The target is methylated-DNA--protein-cysteine methyltransferase from Pseudomonadota.

Its sequence is: MTSYQLAKNLPTVTLVAHQGCLIALDWHTQKTHDLLAKLKVKVAVMNSVALSHSIDADAKVLVETITQLKEYQVGQRQVFDMPIAIATGTPFQQKVWQALRQIPYGQTISYAQLAKQVDSPKGFRAVAQANGRNPLSLIIPCHRVIASDGKLGGYTGGVEIKQTLLDIEQASYQR

The starting design, a minibinder, is: MTEEEIREVAEELLERFKAERAAGAPPSDFEYKPEGSDDPDDAIYGLASPAEGTLNLAYAGPDYDLYVEDDEVVVEEWQ

Predicted structure:
């Protein structure tokens, strides 16, 4: 487990790798701890020095993730390709997260469009809840879902994070 | 909503889904809200999957995950 700061105006993200895969990328450290407790997973907390000296597969995933985040934040990376595992979620939540992964960089869809893609066109609130349960922020791009009028809607950790991510991607939304 | 309230509603929705399927009726989507509640978190959804012939359950609030496993309702505390 390690932390990374994507932008000065944003909180740090908490990163967790387990069994050679990234399993958590989250703006709220407490959500990450609750997730690890639910999964009964214990991980080492590593700073940048410990990561650079480790030959462990999970440490390598964290280093790769940070490298890709650095490229993303400066507009040089559009697609993440580190190994991931989705270790949580109801069957419905996992359907939503798989649909989210299909939204291209710099594009947005509405909550209503996402609900249709998961064969639940009246379930936009359940879809929004599934977005909030996303264990892998950025990688599963829940920030790319906005209201049908172009307004941002909600985001875990606050709308400023969502706005910053969409601005990095040069996506269109109503300020 | 409490865990017990969520479970009772979800079990009723699953029963309705099973009854509709047994009768050969097209599956329905369900939305439950407690009478008089304005809280958007106080909602339970039963979302039929026509392709799979299954019911997807969802709770709108932050405290619980709700789903069907082995034809039984599962309610798990999230935090």
């Amino acid at each position: 487990m390690t932390s990374y700061q994507l932008a000065k105006n944003l909180p740090t993200v908490t990163l967790v790798a387990h069994q050679g895969c990234l399993i958590a990328l989250d703006w709220h450290t407490q959500k990450t701890h609750d997730l690890l407790a639910k999964l009964k997973v214990k991980v080492a907390v590593m700073n940048s020095v410990a990561l650079s000296h480790s030959i462990d597969a999970d440490a390598k995933v964290l280093v790769e993730t940070i490298t890709q985040l650095k490229e993303y934040q400066v507009g040089q990376r559009q697609v993440f390709d580190m190994p991931i595992a989705i270790a949580t979620g109801t069957p419905f939540q996992q359907k939503v997260w798989q649909a989210l992964r299909q939204i291209p960089y710099g594009q947005t869809i509405s909550y209503a469009q996402l609900a249709k893609q998961v064969d639940s066109p009246k379930g936009f609130r359940a879809v929004a809840q599934a977005n909030g349960r996303n264990p892998l922020s950025l990688i599963i791009p829940c920030h790319r879902v906005i209201a049908s009028d172009g307004k941002l809607g909600g985001y875990t950790g606050g709308v400023e994070i969502k706005q910053t991510l969409l601005d990095i991607e040069q996506a269109s939304y109503q300020r | 909503m409490t865990e017990e309230e969520i479970r009772e509603v979800a079990e009723e929705l699953l029963e309705r889904f099973k009854a509709e399927r047994a009768a050969g009726a097209p599956p329905s989507d369900f939305e439950y809200k407690p009478e008089g509640s304005d809280d958007p978190d106080d909602a339970i959804y039963g979302l039929a999957s026509p392709a799979e012939g299954t019911l997807n359950l969802a709770y709108a609030g932050p405290d619980y995950d709700l789903y069907v496993e082995d034809d039984e309702v599962v309610v798990e505390e999230w935090q």

All the structures and binding effects here are computed predictions, and none has been measured.

We begin with W78R. The binder's Trp78 sits in a loop near the end of the chain, where it packs against the target's Arg133. This mutant is predicted to bind less tightly than the parent sequence. The arginine cannot be placed with confidence, so we have no new contacts to read. A plausible explanation is that a tryptophan ring makes a good partner for an arginine side chain, whereas a second arginine brings a like charge. We keep Trp78.

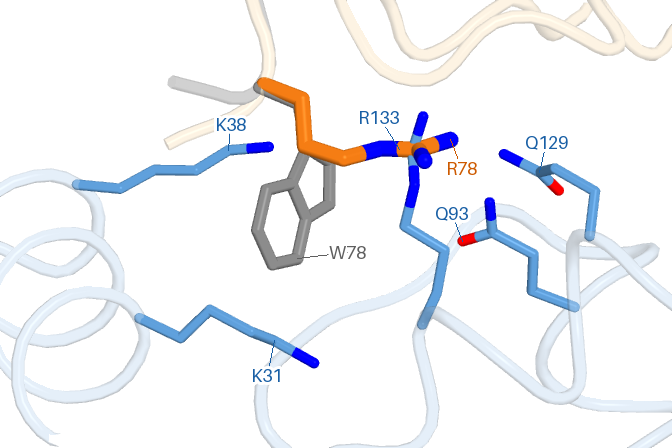
W78R, laid onto the parent's pose, with the old side chain in gray, the new one in orange, and target residues Lys31, Lys38, Gln93, Gln129 and Arg133 in blue. These views use one predicted model apiece and draw its polar contacts as dashes; the text counts only contacts that most of the models share.

Next is Y64Q, in the binder's fourth strand, where Tyr64 makes a backbone hydrogen bond to the target's Arg133. The calculation suggests essentially unchanged binding. The pose of the glutamine is uncertain, but a bond made through the backbone need not depend on the side chain, which may explain the tolerance. The parent sequence stays as it is.

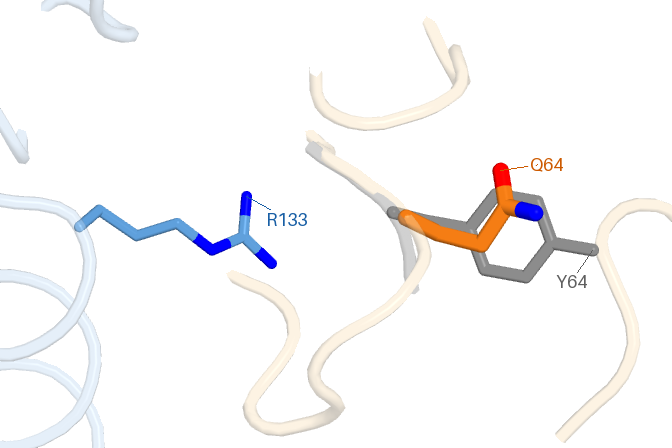
Y64Q, laid onto the parent's pose, beside the target's Arg133.

Now consider L47F. Leu47, in the binder's second strand, rests against the target's Phe92, Ser120 and Gly123. With this substitution, predicted binding should stay about where it is. Phenylalanine still touches Phe92 and Ser120, though no longer Gly123. Elsewhere, the binder's Pro40 picks up the target's Arg125, its Tyr45 moves from Arg125 to Gly123, and its Gly61 gains a backbone hydrogen bond to Gln129. The binder's Lys33 leaves the like charge of Arg125, but its Glu52 loses a salt bridge to Lys95. Gains and losses appear to cancel, and leucine stays.

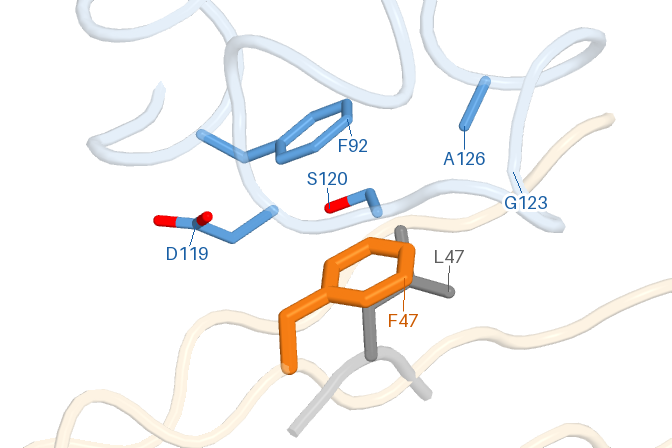
L47F with target residues Phe92, Asp119, Ser120, Gly123 and Ala126.

E76Q removes a negative charge from the binder's fifth strand, where Glu76 only grazes the target's Lys38. The predicted outcome is no real change in affinity. We have no reliable placement for the glutamine, but so faint a contact probably leaves little to lose. The substitution is not carried forward.

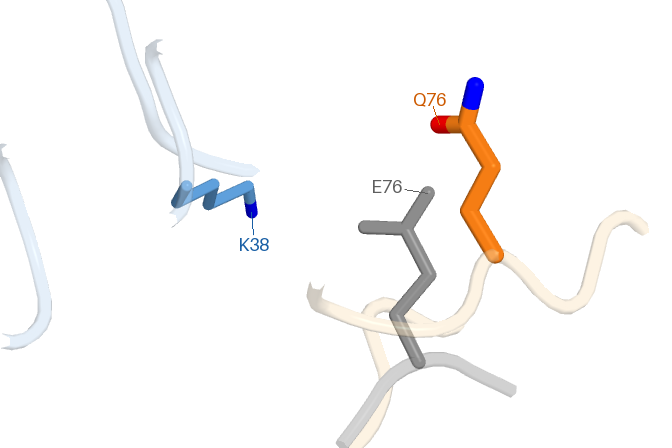
E76Q next to the target's Lys38.

With E52Y we turn to a binder loop, where Glu52 forms a salt bridge with the target's Lys95. The substitution is expected to leave us with a weaker binder. The tyrosine's position is unclear, and losing the charge pair is the obvious suspect. Yet that bridge also disappears in L47F at no net cost, so the tyrosine itself may fit poorly here. Glu52 remains.

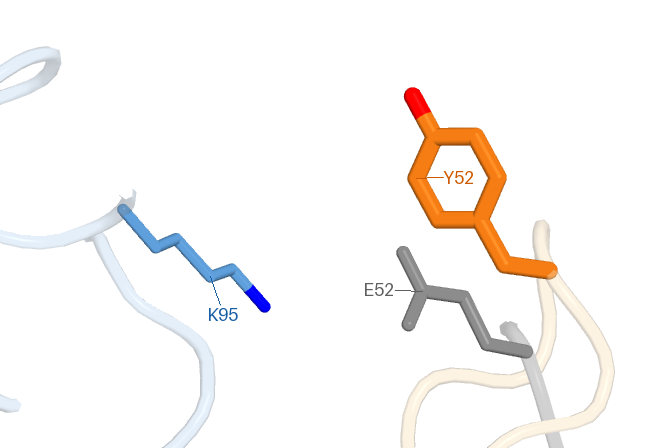
E52Y next to the target's Lys95.

Q79L changes the binder's last residue, a glutamine that only brushes the target's Asp34. This mutant is predicted to bind more tightly than the parent sequence. Leucine packs against Asp34, and the binder's Ala60 now packs on Arg125, while Ala60 and Gly61 both make backbone hydrogen bonds to the target's Gln129. The Glu52 salt bridge and the packing of Tyr45 on Arg125 are lost, as is the close approach of Lys33 to that arginine. Even charged residues have carbon atoms to pack against, and leucine probably uses that surface on the target helix better than glutamine does. This mutant becomes the parent sequence.

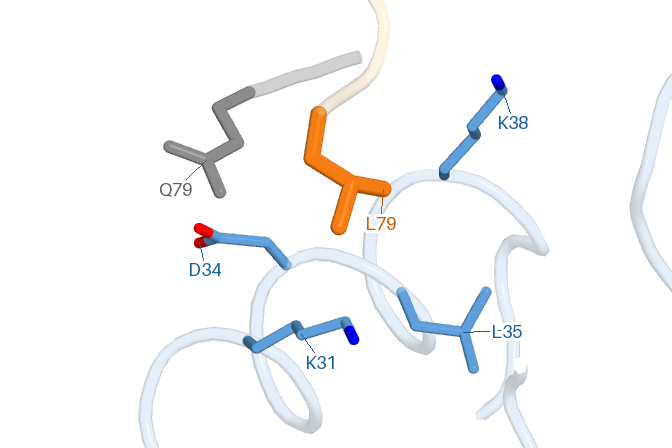
Q79L with target residues Lys31, Asp34, Leu35 and Lys38.

On that background comes N56Y. Asn56, in the binder's third strand, makes only glancing contact with the target's Pro91, Phe92 and Lys95. The modelling suggests better binding. Tyrosine packs against all three, and the binder's Leu79 gains contact with the target's Lys38. A proline ring, a phenyl ring and the carbon chain of a lysine form a largely nonpolar patch, which an aromatic side chain can probably cover better than a short amide. The parent sequence now carries Q79L+N56Y.

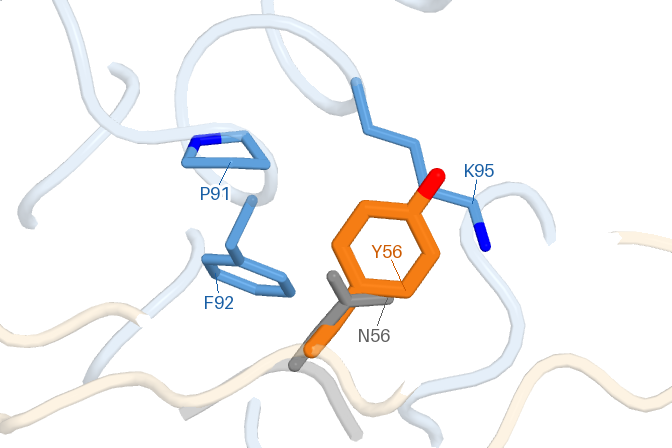
N56Y with target residues Pro91, Phe92 and Lys95.

L66Y brings tyrosine to the binder's fourth strand, where Leu66 hardly touches the target's Thr90. When it is applied, predicted binding weakens sharply. The tyrosine is no more engaged with Thr90 than leucine is, and the binder's Tyr45 loses its contact with the target's Gly123. That seems too little to explain so large a drop. Leu66 may support the binder's own fold, which a bulkier, more polar ring could disturb. We keep the leucine.

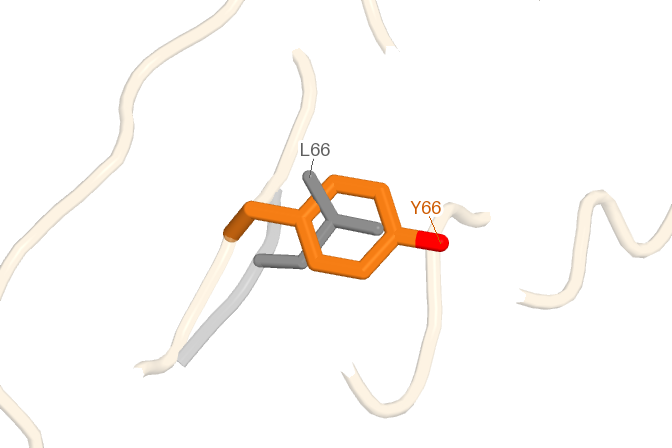
L66Y, with no target residue close enough to be drawn.

Y64F removes the hydroxyl from the binder's Tyr64, which in the current parent sequence only skims the target's Arg133. The prediction is for little or no change in affinity. Phenylalanine skims Arg133 in the same way. Together with Y64Q, this suggests that neither the hydroxyl nor the ring contributes much, and the parent sequence is unchanged.

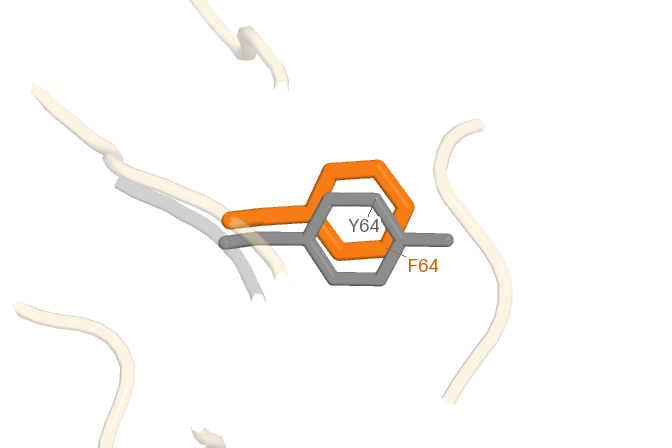
Y64F, with no target residue near enough to be shown.

In Y45Q we replace a tyrosine in the binder's second strand that lies against the target's Gly123 and Ala126. The result is a weaker binder, by prediction. Glutamine hydrogen bonds to the backbone of the target's Lys122, but the packing is gone, and the binder's Asp41 loses its salt bridge with Arg125. Glycine and alanine leave a shallow surface that a broad ring can cover, and the new hydrogen bond apparently does not make up for these losses. Tyr45 stays.

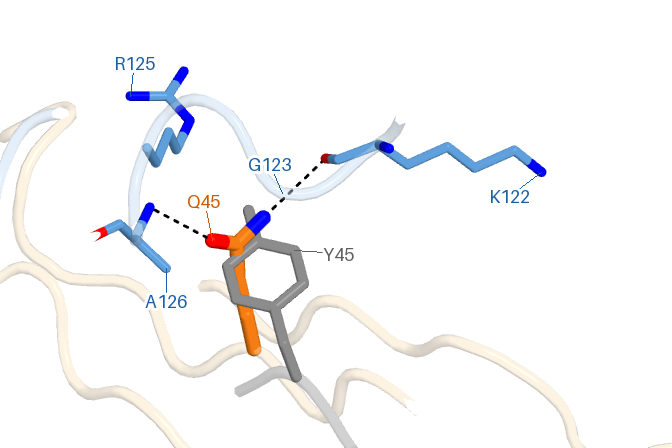
Y45Q with target residues Lys122, Gly123, Arg125 and Ala126.

L47T puts a small polar residue in place of the binder's Leu47, which now rests on the target's Phe92 and Ser120. This mutant is expected to bind about as tightly as the parent sequence. Threonine instead packs on the target's Asp119 and hydrogen bonds to its backbone, while the binder's Asp29 picks up the target's Pro121. Since phenylalanine is also tolerated, this position seems able to trade one set of contacts for another. We continue with leucine.

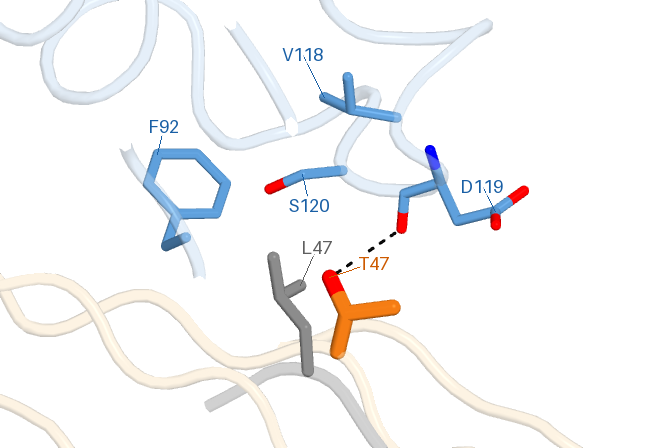
L47T with target residues Phe92, Val118, Asp119 and Ser120.

P40W enlarges a binder loop residue, Pro40, that packs against the target's Arg125. The calculation points to much the same binding. Tryptophan packs on the same arginine and finds no other partner, so its extra surface probably goes unused. Proline is retained.

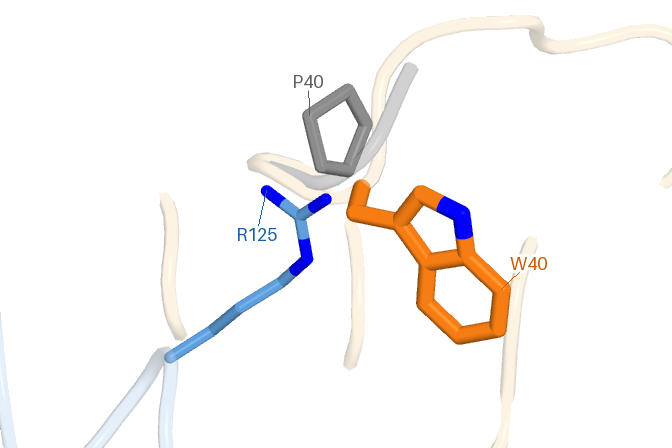
P40W beside the target's Arg125.

E76W changes the binder's Glu76, which in this parent sequence forms a salt bridge with the target's Lys38. With the substitution in place, the modelled interaction should weaken. The new tryptophan and the binder's Trp78 both pack on Lys38, but the charge pair is gone. So are the backbone hydrogen bonds from Ala60 and Gly61 to the target's Gln129, and the packing of Leu79 on Asp34. E76Q makes little difference in the starting design, where the bridge has not formed, so the cost here could come from the lost bridge, from bulk that shifts the binder, or from both. We keep glutamate.

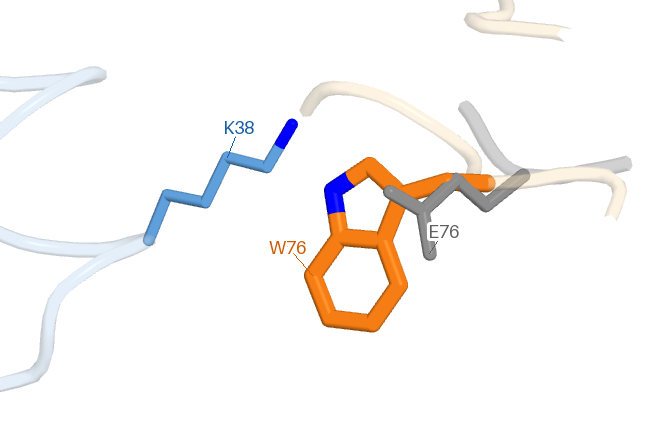
E76W beside the target's Lys38.

L79I swaps one isomer for another at the binder's Leu79, which packs on the target's Asp34 and Lys38. The predicted outcome is a loss of affinity. Isoleucine keeps only Asp34. Farther away, the binder's Leu47 lets go of Phe92 and Ser120, and its Ala60 lets go of Arg125. Isoleucine branches closer to the backbone than leucine, so shape probably matters here as well as hydrophobicity. Leu79 stays.

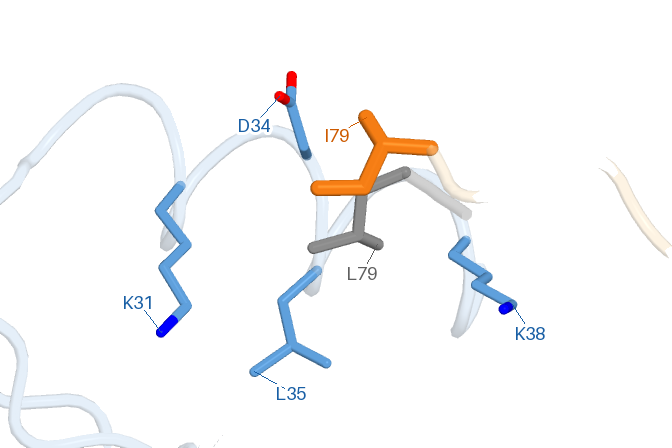
L79I with target residues Lys31, Asp34, Leu35 and Lys38.

A48Y changes an alanine in the binder's second strand that has no steady contact with the target. It is predicted to give a far stronger binder. The tyrosine itself only just reaches the target's Asp119. The binder's neighbouring Ser49 gains a hydrogen bond to that aspartate, and its Lys33 comes close to the like charge of Arg125 again. These contacts do not account for a gain of this size, though the ring may steady the strand in a useful position. We carry this substitution forward.

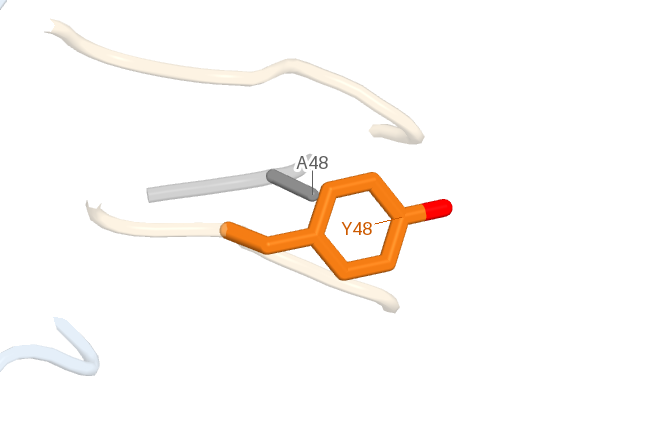
A48Y, with no target residue within range to be drawn.

That makes Q79L+N56Y+A48Y the best design overall. Its interface is modelled with confidence, and it is predicted to bind far better than the starting design.

Its sequence is: MTEEEIREVAEELLERFKAERAAGAPPSDFEYKPEGSDDPDDAIYGLYSPAEGTLYLAYAGPDYDLYVEDDEVVVEEWL

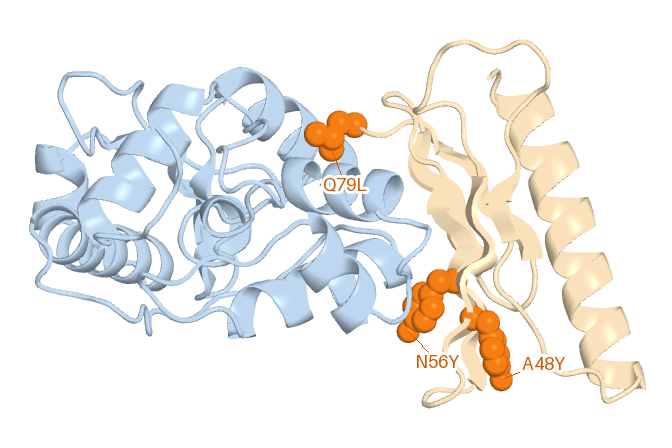
The whole final complex, with the target in pale blue, the binder in pale orange, and the side chains that differ from the start as orange spheres.

So what does this target want from a binder? The predictions favor nonpolar side chains matched to its helical surfaces: tyrosine at binder position 56 over Pro91, Phe92 and Lys95, tyrosine at 45 over Gly123 and Ala126, tryptophan at 78 against Lys31 and Arg133, and leucine at 79 against Lys31, Asp34, Leu35 and Lys38. They also favor tyrosine at 48 and leucine at 66, perhaps for their effect on the binder's own structure.

Around that packing, the modelled binder meets the target's positive charges with acidic residues: Asp41 with Arg125, Glu52 with Lys95, Asp65 with Arg133 and Glu76 with Lys38. Binder residues 59 to 64 add backbone hydrogen bonds to Gln129 and Arg133, while positions 40, 47 and 64 tolerate the alternatives tried.

The predictions argue against arginine at 78, glutamine at 45, isoleucine at 79, bulky rings in place of the glutamates at 52 and 76, and above all tyrosine at 66.